The target is an ester cyclase from Bacteroidota.

Target sequence: MKKPLLYLLPLASILWSCGGHDPEHDKMMAEHRTMLAADSARHAGMEQMKQAAQRFYDMWMAGKTDGMEEIVGEKFMSHNPIPGITSTGIQQLKDMIALSSSTFTENKVEDMNMTADGDRVIAHYRWKAVNTGSMGEGMPATNKPIDVYSVDILRFENGKVVEHWGYLEEMKMMQQLGMMPGEDPAAKH

Starting binder sequence: SEREREFRRRKERAIRILRRLIKEAEEGPEPDEIFAWFLGYILWKVKAAQGELPSPEEIESLLELYLEYHPGSPSPEALRKLRDFIRNVLGG

Nothing here is measured; all structures and outcomes are computed predictions.

## Round 1: E26D, L62V, H70Y

With E26D, L62V and H70Y, the binder's predicted grip on the target loosens sharply. Beforehand, its L62 in helix 3 rests against target M180, while E26 and H70 graze target G138 and M179, respectively. The variant cannot be placed reliably, and no single swap can be blamed. The starting sequence remains the working design.

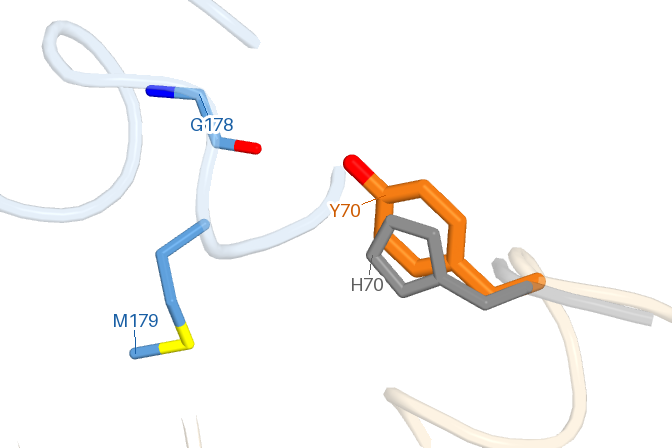
H70Y overlaid on the earlier pose, with the old side chain gray, the new one orange, and target G178 and M179 blue. Each close-up shows one of several predicted models, with close polar atoms joined by dashes; some don't hold up in repeat predictions, and the text doesn't count them.

## Round 2: I22N, A36V, K45R

Carrying I22N, A36V and K45R, the binder is predicted to bind far more loosely. Its I22 and A36 originally brush target G138, and K45 forms a salt bridge with target E170. Arginine preserves the charge, but without a dependable pose its effect on that bridge is unknown.

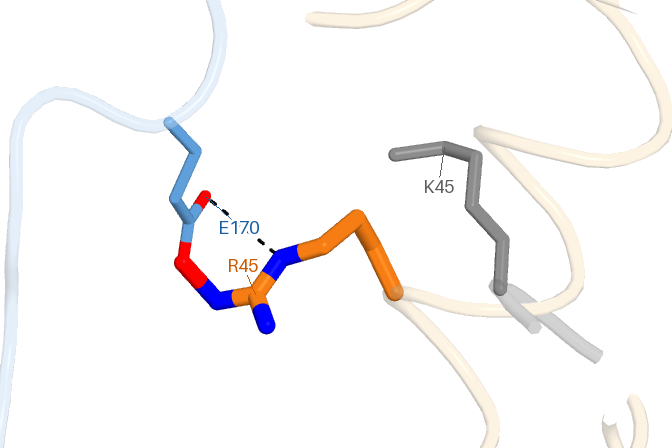
K45R beside target E170.

## Round 3: G40M

G40M merits attention because it severely impairs predicted binding. Binder G40, in helix 2, lies just within reach of target E137 and M139. The variant has no trustworthy placement, perhaps because this target loop leaves no room for a long side chain.

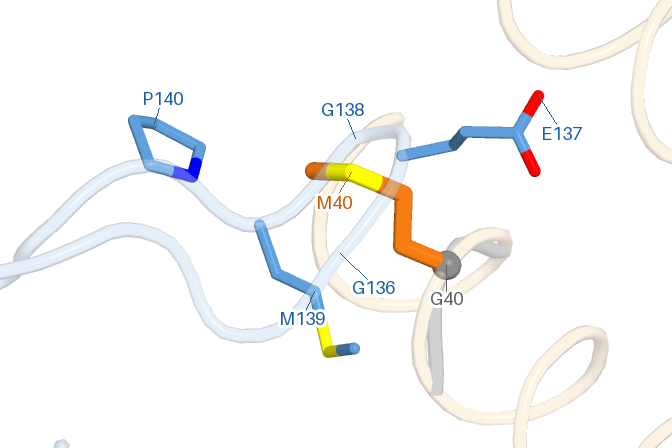
G40M overlaid on the earlier pose, beside target G136 through P140.

## Round 4: R19H

R19H is predicted to be detrimental to binding relative to the working design. Binder R19, in helix 1, forms a salt bridge with target E137, whereas the shorter, mostly neutral histidine offers a hydrogen bond. Binder A48 gains contact with target P83, but binder W37 loses its hold on target M135 and P140. Arginine may therefore help position the whole loop.

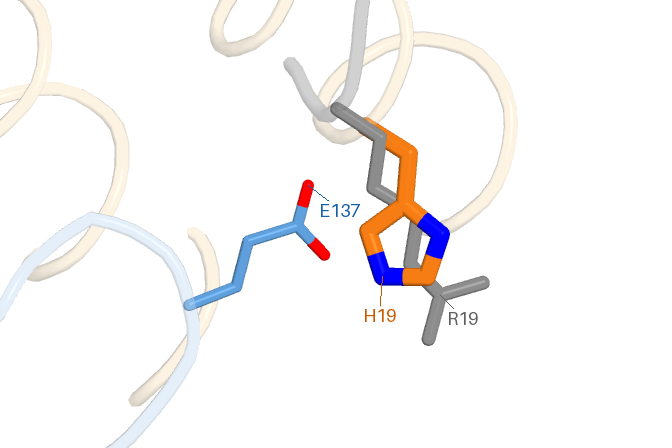
R19H beside target E137.

## Round 5: W37I, A48M

The complex with the W37I and A48M variant is modelled as much weaker than the working design's. Binder W37 nestles among target M135, M139, P140, T142, M174, L177 and M179, and hydrogen bonds to the P140 backbone; binder A48 only skims target P83. No credible pose emerges. Isoleucine lacks the indole's breadth and donor group, though added bulk at position 48 could also contribute.

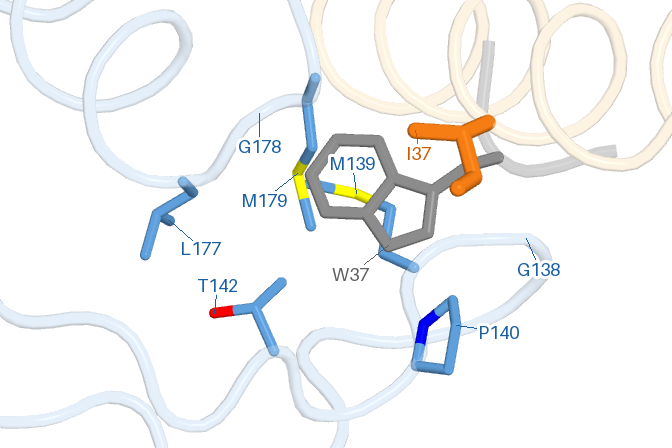
W37I among target residues including M139, P140, T142 and M179.

## Round 6: R19E, F38L, L43H

After R19E, F38L and L43H, the computed grip slackens greatly. Binder R19 and L43 both lie against target E137 beforehand, while F38 has no consistent partner. The variant's placement is uncertain; repulsion between the new glutamate and target E137 is a plausible cause, but is not isolated.

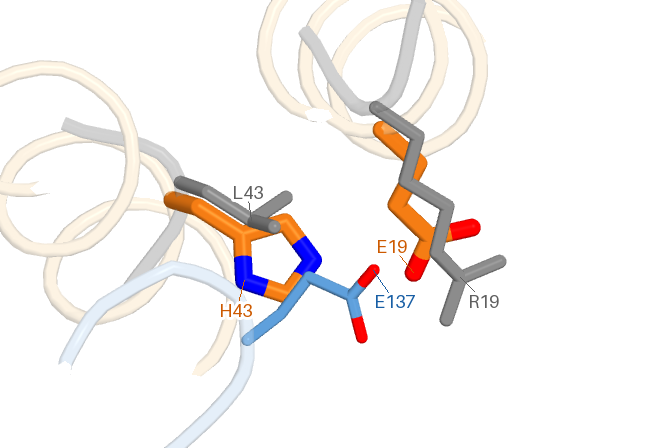
R19E and L43H around target E137.

## Round 7: E26Q

With E26Q, the binder is predicted to bind more tightly. Both side chains, in helix 1, only brush target G138, and binder L65 loses contact with target M180, so the contacts do not explain the gain. Removing a negative charge near target E137 might help. This variant becomes the working design.

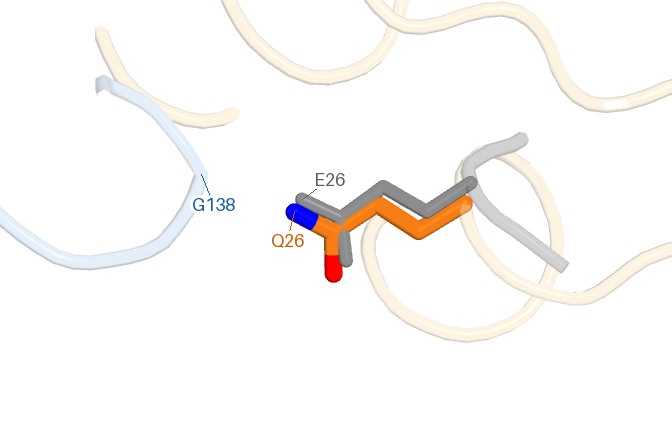
E26Q beside target G138.

## Round 8: W37M, Y41F, Y69R

The combination of W37M, Y41F and Y69R is of interest because it impairs predicted binding. Of tryptophan's partners, binder M37 keeps only target M179, and F41 lacks the hydroxyl that bonded to target E170. Binder R69 keeps target P181 but trades M179 and M180 for E183, D184 and P185. New contacts from binder I22 and W44 apparently do not compensate.

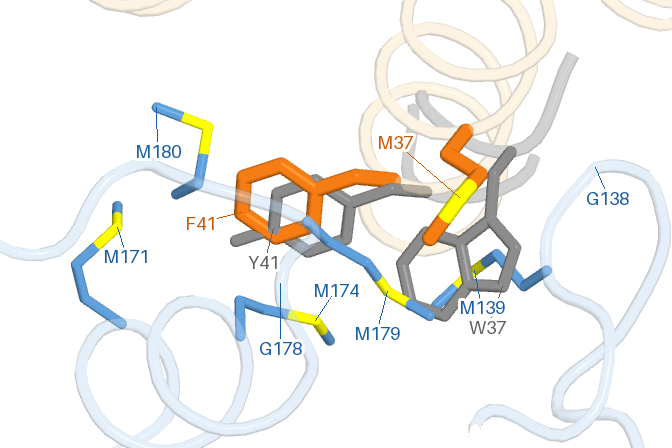
W37M and Y41F near target M139, M174, M179 and M180.

## Round 9: I34D, K47E

Together, I34D and K47E are expected to be roughly neutral for binding. Binder position 34 stays in marginal contact with target M179. At position 47, glutamate gives up the salt bridge to target E137 and most contact with target P83, while binder W44 gains contact with target E170. The bridge seems dispensable, or its loss is offset. Neither swap is retained.

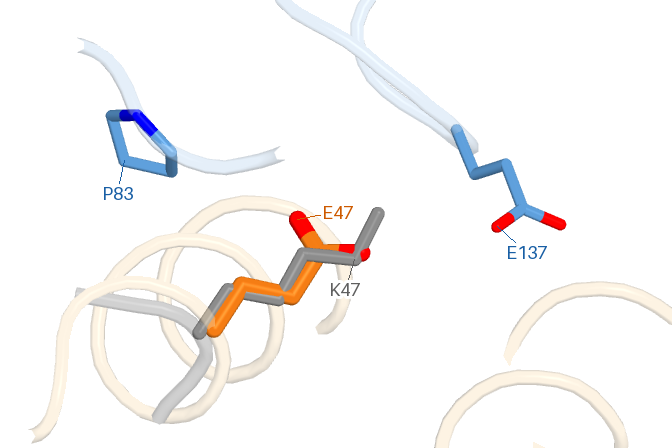
K47E near target P83 and E137.

## Round 10: F38Y

The F38Y complex is predicted to be less tight than that of the working design. Binder F38 now lies against target M180, as does its replacement, so the contacts leave the loss unexplained. A polar hydroxyl may be costly in this nonpolar setting.

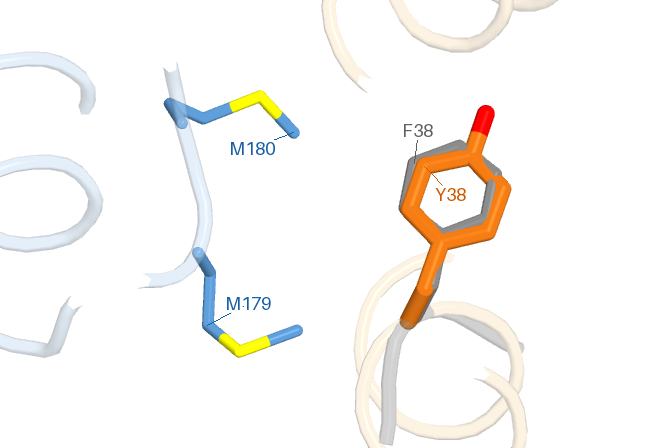
F38Y beside target M179 and M180.

## Round 11: R19K, Y41F, L65A

With R19K, Y41F and L65A, the modelled grip loosens. Binder K19 preserves the salt bridge to target E137, and A65 still meets target P181. Binder F41 stays against target M174 but loses target E170. Both variants containing Y41F fare worse, suggesting that the hydroxyl matters, although neither isolates it.

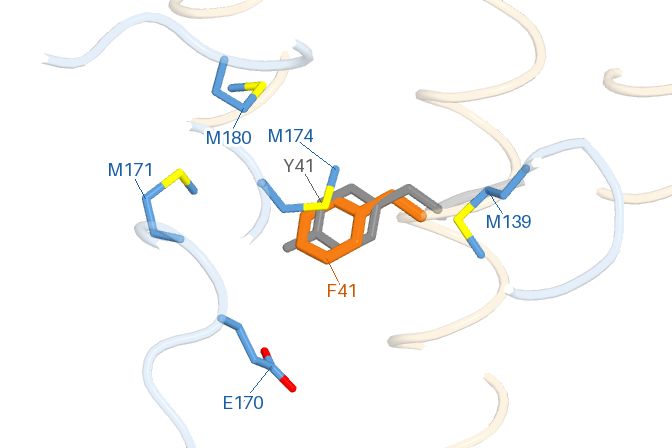
Y41F with target M139, E170, M171, M174 and M180.

## Round 12: Q26R, W44F, H70F

Given Q26R, W44F and H70F, the binder is expected to bind much more loosely. In the working design, W44 covers target P83 and M139, H70 hydrogen bonds to the backbone of target M179, and Q26 grazes target G138. Phenylalanine is smaller than tryptophan and cannot supply histidine's hydrogen bond, but with no reliable pose these explanations remain tentative.

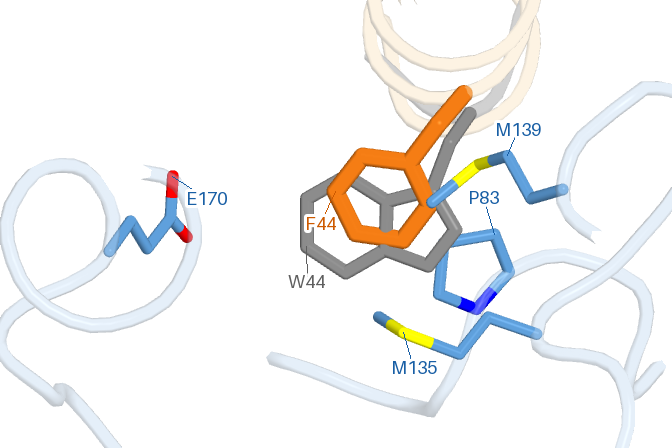
W44F among target P83, M135, M139 and E170.

## Round 13: L65M, Y69R

The pairing of L65M and Y69R deserves notice because it improves predicted binding. In helix 3, binder L65 reaches only target P181, whereas the longer, flexible methionine also meets target M171 and M180. Binder R69 retains target M180 and P181 but gives up M179. Wider nonpolar packing may account for the gain, although neither swap is tested alone. Both join E26Q in the working design.

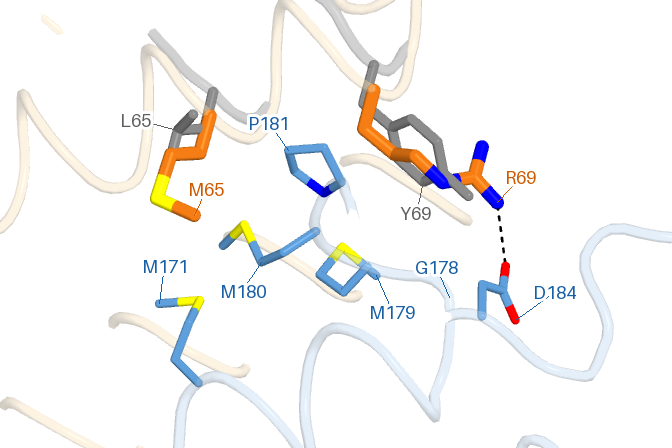
L65M and Y69R near target M171, M179, M180 and P181.

## Round 14: I34K, Y41K, E68M

I34K, Y41K and E68M are jointly predicted to be highly detrimental to binding. Binder K41 loses tyrosine's hydrogen bond to target E170 and its close packing against target M174 and M180. Binder K34 remains peripheral, and position 68 lets go of target P181. The binder shifts, gaining contacts at target G138 and M179, but its F38, K45 and Q50 lose their links to target M180, E170 and H79, respectively.

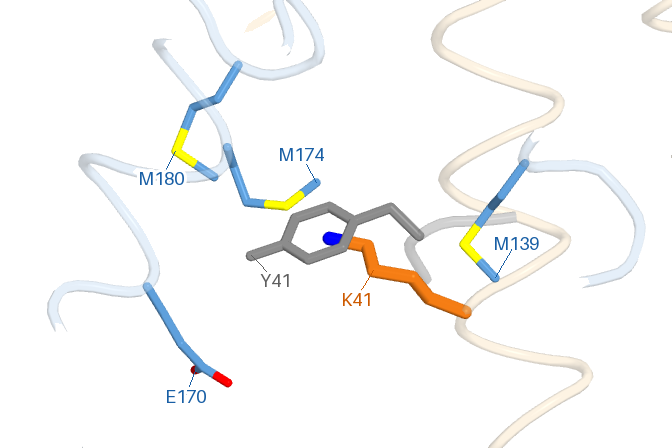
Y41K with target M139, E170, M174 and M180.

## Round 15: I17V, G28A, Y66F

The complex bearing I17V, G28A and Y66F is computed to be tighter than the working design's. Binder positions 17 and 28 make no lasting target contact before or after, and either ring at position 66 leans on target M179. The contacts thus offer no explanation. All three swaps are carried forward.

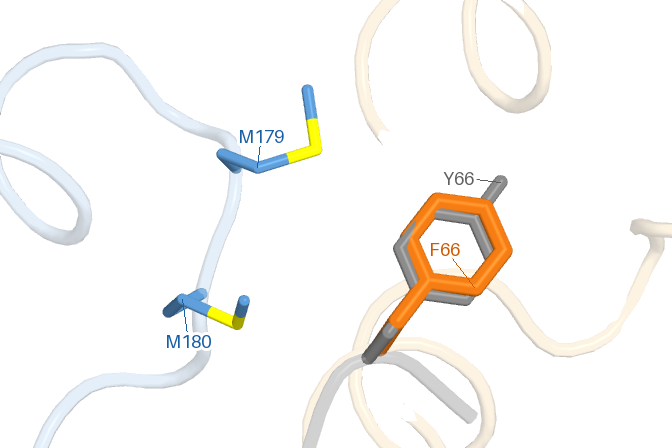
Y66F beside target M179 and M180.

## What the predictions favor

The best design combines I17V, E26Q, G28A, L65M, Y66F and Y69R. It is predicted to bind far better than the start, with a confidently modelled interface.

Final binder sequence: SEREREFRRRKERAIRVLRRLIKEAQEAPEPDEIFAWFLGYILWKVKAAQGELPSPEEIESLLEMFLERHPGSPSPEALRKLRDFIRNVLGG

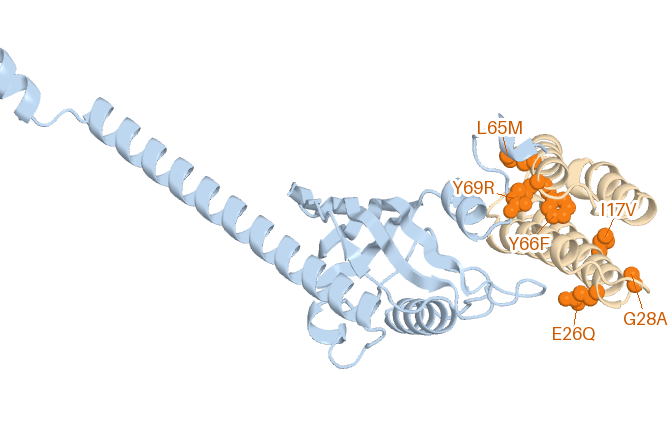
The final complex, with the target pale blue, the binder pale orange and side chains that differ from the start as orange spheres.

The predictions favor an aromatic face on binder helix 2 against the target's methionine-rich surface. Binder W37 and Y41 combine broad packing with hydrogen bonds to target P140 and E170, respectively, while W44 covers target P83 and M139. Phenylalanine is preferred to tyrosine at binder position 38. Positive side chains at binder positions 19 and 45 pair with target E137 and E170, whereas the charge at 47 appears less important. Binder L62, M65, F66 and R69 cover target M179 through P181, and binder Q50 and H70 add hydrogen bonds to the target backbone.

The clearest things to avoid in the binder are methionine in place of G40, histidine at 19, tyrosine at 38 and glutamate rather than glutamine at 26. Replacing W37, Y41 or W44 also appears unfavorable, though that evidence comes only from combined swaps.